# Side-chain swaps in a minibinder against bacterial methionine–tRNA ligase

The target was a bacterial methionine–tRNA ligase.

Target sequence: MSHHSNIIDFNDFTKVRMHAGTIITAIMNHKARKPAYVLEIDFGDLGIKTSSAQITEHYSPDDLIGCQIIAVMNFMPKNIAGITSEVLVLACVSKENGTILLHPSKQVPNGSPVL

Starting binder sequence: MSIYEELLKKLEKVLKEPNEENRRKFRAITTEVINRLKGKKLKLSKKEVKALIKANEKFLKNAEKTEKDPKKKEIAVSMAKSSIKYLEKILKQ

Structure prediction before any mutation:
């Protein structure tokens, strides 16, 4: 390992399976200690998946439903406040803007991979 | 077959086989229809919009009657209500 151990190779990148999907459900999870939505996300042929996402500061359910996002799909599912979270929805985090979702810049088929 | 007709067929599937997979598929196509309406990529007559409202009302009543898991029921009912509210807004335009 070089002294620049934070550098990855392409094989490391390809281990993370990221895909576009459309949010079809967004409701508040009232059991969550920190505010979070339960999302259902349509990834096309890859199926419909559930996520718990702490994105309540800048997004209402109306903002979210129908919106395309990018998610990592190959984490082990995690139980979060009574919900099995199957995917991780990606966001940019900053002090100025909080947690802001990533989208494809143009609409793509659900399930489209990020390469 | 039009996306409007696909939605109605998926409703029939939910009514005959009320399970999570079929409910999720109905919610997915309903979201697609609403997205296309919002983006003006789909235009429906007032008669068709009323039919979509009725379809979501039937979906809601079915979920209330047949879904035993409280969280899954909340999801299905909440989403149907949101869809109906939007579609009713369109009728007023």
């Amino acid at each position: 390992m070089s002294h620049h151990s934070n550098i990855i190779d392409f094989n490391d990148f390809t281990k993370v399976r990221m895909h576009a999907g459309t949010i079809i459900t967004a409701i508040m999870n009232h059991k969550a200690r920190k505010p979070a939505y339960v999302l259902e996300i349509d990834f096309g042929d890859l199926g419909i998946k559930t996520s718990s996402a702490q994105i309540t500061e800048h997004y209402s359910p109306d903002d979210l439903i129908g919106c395309q996002i990018i998610a990592v799909m190959n984490f082990m599912p995690k139980n979060i406040a009574g919900i099995t979270s199957e995917v991780l929805v990606l966001a940019c985090v900053s002090k100025e803007n909080g947690t802001i979702l990533l989208h494809p810049s143009k609409q793509v088929p659900n399930g489209s991979p990020v390469l | 077959m039009s996306i409007y007709e696909e939605l109605l067929k998926k409703l029939e599937k939910v009514l005959k086989e009320p399970n999570e997979e079929n409910r999720r598929k109905f919610r997915a196509i309903t979201t697609e229809v609403i997205n296309r309406l919002k983006g003006k990529k789909l235009k429906l007559s007032k008669k068709e919009v009323k039919a979509l409202i009725k379809a979501n009302e039937k979906f809601l009543k079915n979920a209330e009657k047949t879904e035993k898991d409280p969280k899954k029921k909340e999801i299905a009912v909440s989403m149907a209500k949101s869809s109906i509210k939007y579609l009713e807004k369109i009728l007023k335009q």

All structures and binding effects were predicted from computer models of the interface, and none was measured.

## 1. R24F and E74D

Binder Arg24 formed a salt bridge with target Glu40 and hydrogen-bonded to Thr50 and the Ile48 backbone, while binder Glu74 rested against target Ile27. For binding, the pair was predicted to be detrimental, and the starting design remained the current lead. The variant could not be placed reliably, and neither swap could be blamed individually.

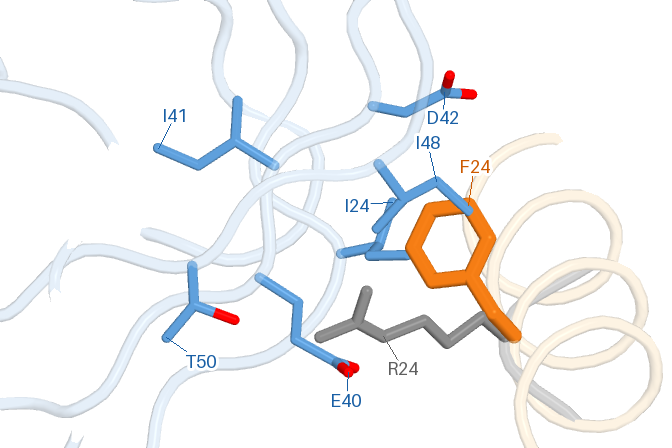
R24F overlaid on the earlier pose, with the old side chain gray, the new one orange, and target residues including Glu40, Ile48 and Thr50 blue. Throughout, dashed lines are the polar contacts of just the one model drawn; the description keeps to bonds found in a majority of the models.

## 2. I75L

Binder Ile75, in helix 4, lay against target Thr25 and Ile27. Modelling indicated essentially unaltered binding, and the swap was not kept. Leucine retained these partners and reached target Glu40, while binder Met79 lost target Ile65, changes that may have offset each other.

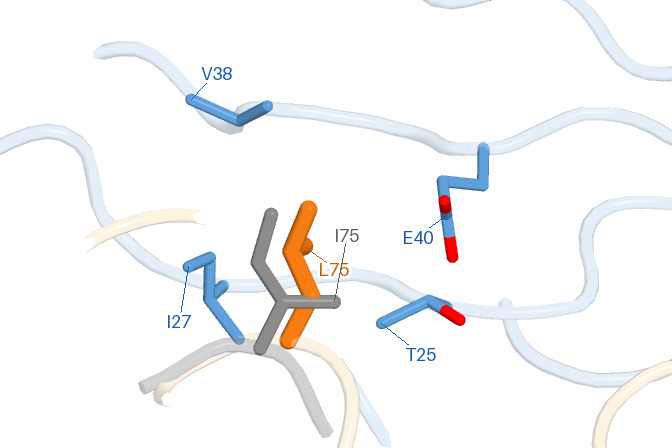
I75L beside target Thr25, Ile27 and Glu40.

## 3. K71R

Binder Lys71, in helix 4, touched target Ile83. On this prediction, K71R would make binding little different, so lysine stayed. Arginine preserved the contact but lay near the like charge of target Lys31, apparently gaining nothing.

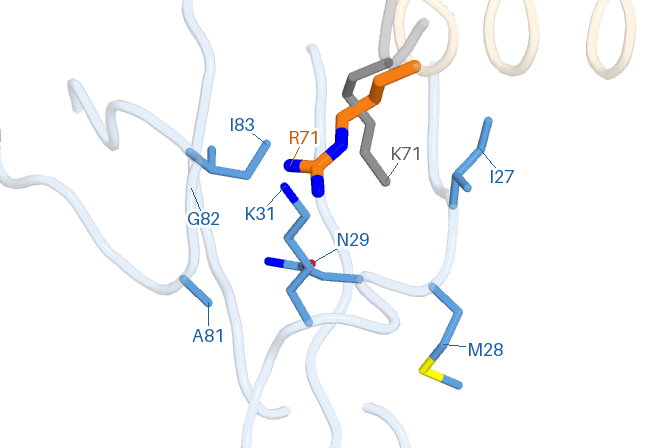
K71R near target Lys31 and Ile83.

## 4. T31A

Binder Thr31, in helix 2, sat against Ile24 on a target strand. The swap was predicted to be strongly beneficial, and this variant became the current lead.

Alanine still touched Ile24, but the binder shifted. Its Ile34 met target Ile65, and its Lys38 hydrogen-bonded to the backbone of target Asp62 and Asp63, although its Arg24 lost the hydrogen bonds to target Ile48 and Thr50. The smaller side chain probably let helix 2 settle into a better fit.

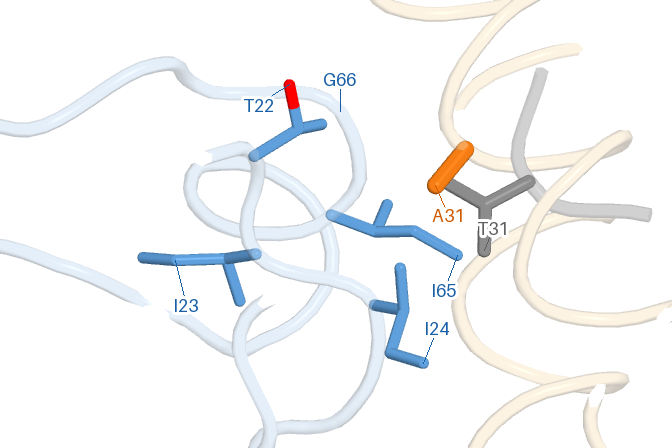
T31A facing target Ile24, Ile65 and Gly66.

## 5. R24K

Binder Arg24 still paired with target Glu40 and touched Ile48. The model gave about the same binding for R24K, and arginine was retained. Lysine only grazed those residues, suggesting that this salt bridge contributed little in the shifted pose.

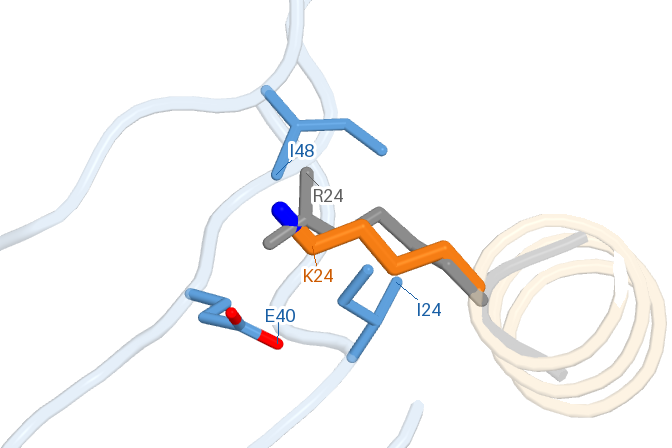
R24K near target Glu40 and Ile48.

## 6. K89M

Binder Lys89, late in helix 4, formed a salt bridge with target Asp62. K89M was expected to weaken binding and was dropped. Methionine found no lasting partner, so the cost likely came from removing a positive charge opposite an acidic patch.

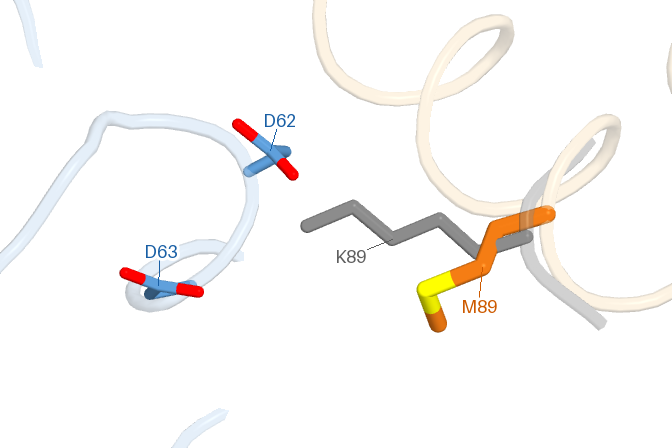
K89M opposite target Asp62 and Asp63.

## 7. A31Y

The methyl group of binder Ala31 rested on target Ile24. Tyrosine was predicted to be severely detrimental, and alanine stayed. No dependable bound arrangement emerged, plausibly because an aromatic ring could not fit where helix 2 approached the target closely.

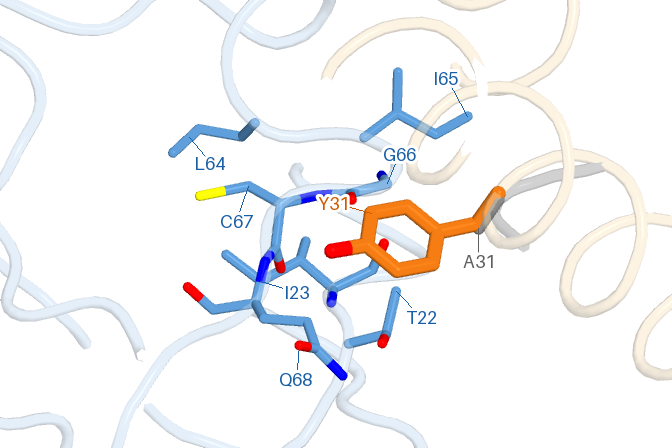
A31Y overlaid on the earlier pose, near target Thr22, Ile65 and Gly66.

## 8. I34P

Binder Ile34 made nonpolar contact with the target's Ile65 and Gly66. Modelling showed greatly impaired binding, and the swap was discarded. The variant's placement was uncertain. Proline lacks a backbone amide hydrogen and probably distorted helix 2, besides removing a hydrophobic contact.

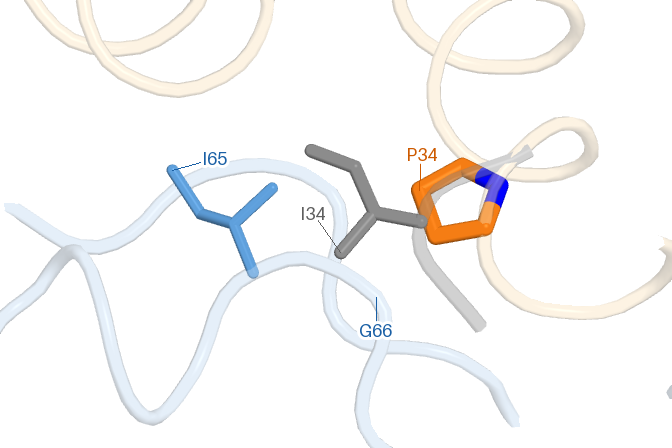
I34P beside target Ile65 and Gly66.

## 9. K38F

Binder Lys38, in helix 2, donated hydrogen bonds to the backbone of target Asp62, Asp63 and Ile65. On this prediction, K38F would make binding far weaker, so the current lead stood. The complex could not be modelled with confidence. Phenylalanine presumably had nothing to offer the carbonyl oxygens around the end of the target helix.

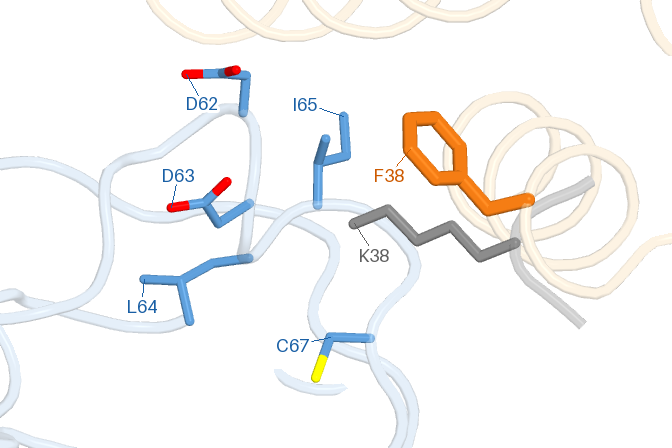
K38F overlaid on the earlier pose, near target Asp62, Asp63 and Ile65.

## 10. K38I

This swap put a branched aliphatic group in place of the same backbone-bonding binder Lys38. The computed effect was strongly detrimental, and lysine was kept. Again no reliable pose was found, suggesting that the loss of the charged donor mattered more than the shape of its replacement.

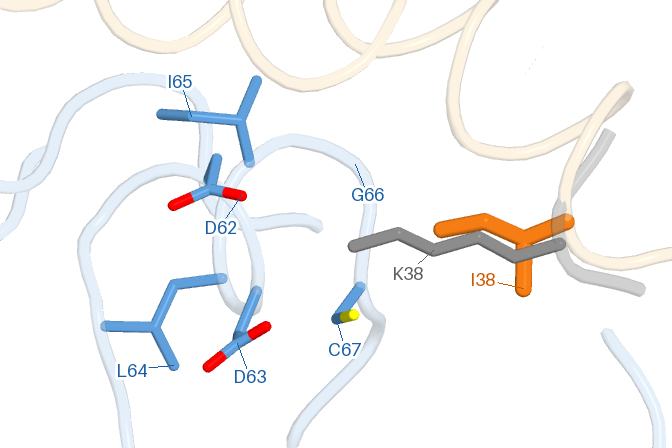
K38I near target Asp62, Asp63 and Ile65.

## 11. A31L and K85R

Binder Ala31 touched target Ile24, while binder Lys85 lay against target Asp62 in a salt bridge. The model indicated greatly impaired binding, and neither swap was retained.

Leucine contacted target Thr22, Ile24 and Gly66, and arginine kept the salt bridge. The binder shifted, gaining contacts along helix 4, but its Arg24 lost target Glu40 and Ile48, and its Arg27 lost a hydrogen bond to target Thr25. Leucine may have pushed helix 2 outward, consistent with A31Y, although its effect was not isolated.

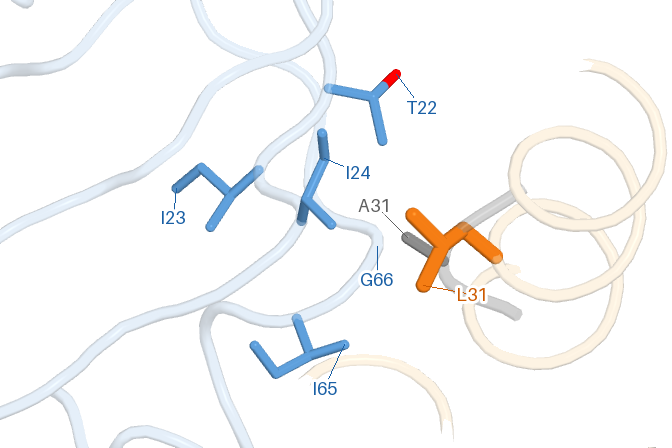
A31L against target Thr22, Ile24 and Gly66.

## 12. A28E

Binder Ala28, about a helical turn from Ala31, also touched target Ile24. A28E was expected to make binding much weaker and was set aside. No trustworthy pose resulted. A carboxylate was probably ill suited to a site bordered by the target's hydrophobic Ile24 and Ile48 and acidic Asp42.

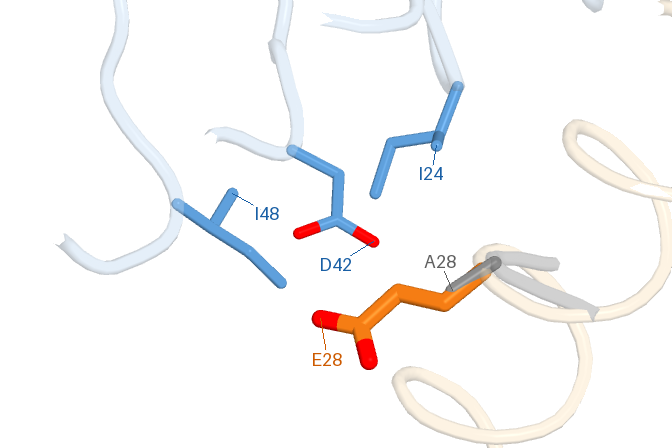
A28E overlaid on the earlier pose, near target Ile24, Asp42 and Ile48.

## 13. N35Y

Binder Asn35, in helix 2, touched and hydrogen-bonded to target Gln107 and the Gly66 backbone. For binding, N35Y was predicted to be highly detrimental, and it was not adopted. Tyrosine lay against target Gly66, Gln68 and Gln107, with a hydrogen bond to Gln68 and another from its backbone to Gln107. The bond to Gly66 was lost and the rigid ring may have fitted poorly, but the contacts did not explain so large a penalty.

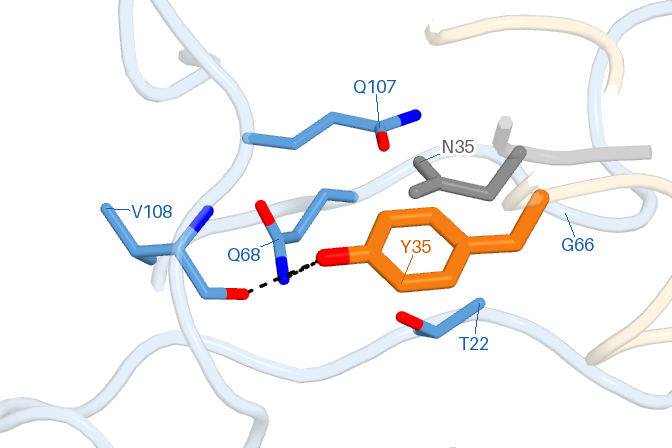
N35Y among target Gly66, Gln68 and Gln107.

## 14. K85H

Binder Lys85, in helix 4, touched target Asp62 and paired with its charge. Modelling pointed to impaired binding, so lysine remained. Histidine kept the contact without the salt bridge, probably because it is shorter and mostly uncharged at neutral pH.

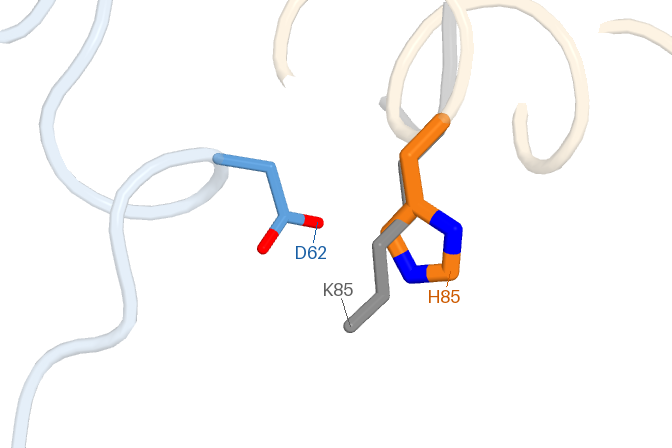
K85H beside target Asp62.

## 15. I75V

In the current lead, binder Ile75 only brushed target Thr25 and Ile27. On this prediction, I75V would leave binding much the same, and it was not carried forward. Valine rested on Ile27, and together with I75L this suggested a position tolerant of different aliphatic shapes.

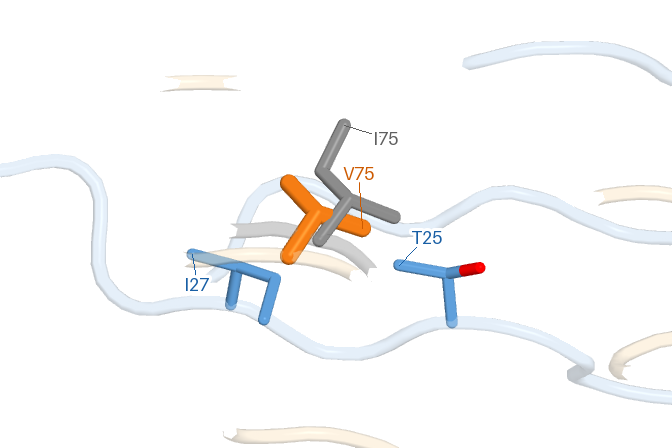
I75V near target Thr25 and Ile27.

## 16. R24K and K38N

Binder Arg24 engaged target Glu40 and Ile48, and binder Lys38 bonded to the target backbone at Asp62, Asp63 and Ile65. The combination was computed to be strongly detrimental and was rejected. Its pose was unresolved. Because R24K alone had been neutral, K38N was the likelier cause: asparagine can donate hydrogen bonds but lacks lysine's reach and charge.

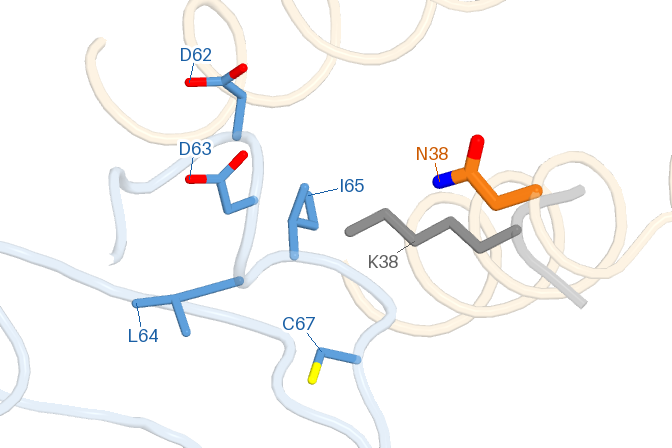
K38N overlaid on the earlier pose, near target Asp62, Asp63 and Ile65.

## 17. E32D

Binder Glu32, in helix 2, hydrogen-bonded to Gln107 in a target loop. The model showed practically unaltered binding, and glutamate stayed. The shorter aspartate made no persistent contact, implying that this bond was dispensable.

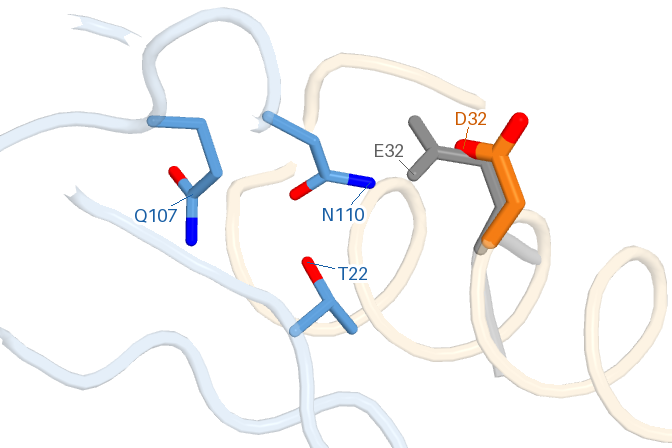
E32D near target Thr22, Gln107 and Asn110.

## 18. A28V and N35M

Binder Ala28 touched target Ile24, and binder Asn35 hydrogen-bonded to target Gly66 and Gln107. Together the swaps were predicted to make binding far stronger, and the variant became the current lead.

Valine lightly touched target Ile24, Asp42 and Ile48. Methionine lay across target Thr22, Gly66 and Gln68, with its backbone bonded to Gln107. Binder Arg24, Arg27 and Met79 lost their respective links to target Glu40, Thr25 and Ala26. Flexible methionine may have followed this surface better than asparagine or tyrosine, but neither swap was tested alone, so the gain belonged to the pair.

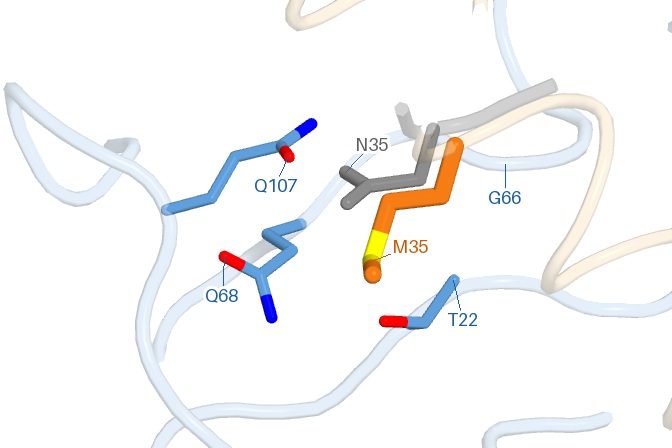
N35M against target Thr22, Gly66, Gln68 and Gln107.

## Final design and target preferences

The best design carried A28V, T31A and N35M. It had a confidently modelled interface and was predicted to bind far better than the start.

Final binder sequence: MSIYEELLKKLEKVLKEPNEENRRKFRVITAEVIMRLKGKKLKLSKKEVKALIKANEKFLKNAEKTEKDPKKKEIAVSMAKSSIKYLEKILKQ

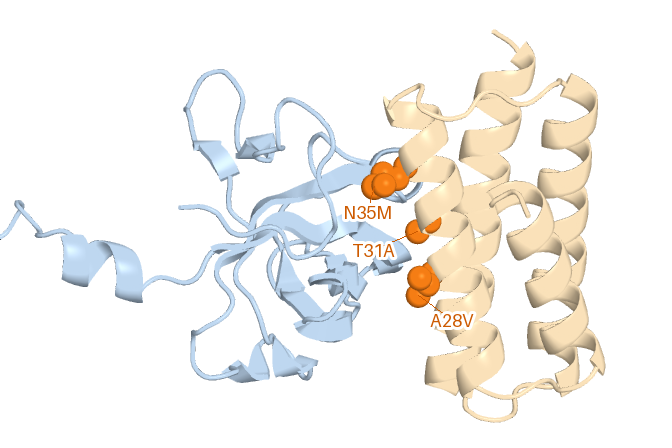
The final complex, with the target pale blue, the binder pale orange and side chains that differ from the start as orange spheres.

On binder helix 2, the predictions favored a small residue, Ala31, against target Ile24, and hydrophobic Ile34 against target Ile65. They also favored the long, charged donor Lys38 at the target backbone around Asp62 to Ile65, and nonpolar Val28 and Met35 as a pair. Binder Arg27 paired with target Glu40 but was never varied.

On binder helix 4, they favored positive charge at Lys85 and Lys89, facing the acidic patch of target Asp62 and Asp63. Binder Glu74, Ile75, Ser78, Met79 and Ser82 covered target Thr25, Ile27, Pro61 and Ile65, although only Ile75 was varied alone.

Conservative swaps at binder positions 24, 32, 71 and 75 made little predicted difference. The predictions disfavored bulk at 31, negative charge at 28, proline at 34, tyrosine at 35, and uncharged replacements for the lysines at 38, 85 and 89.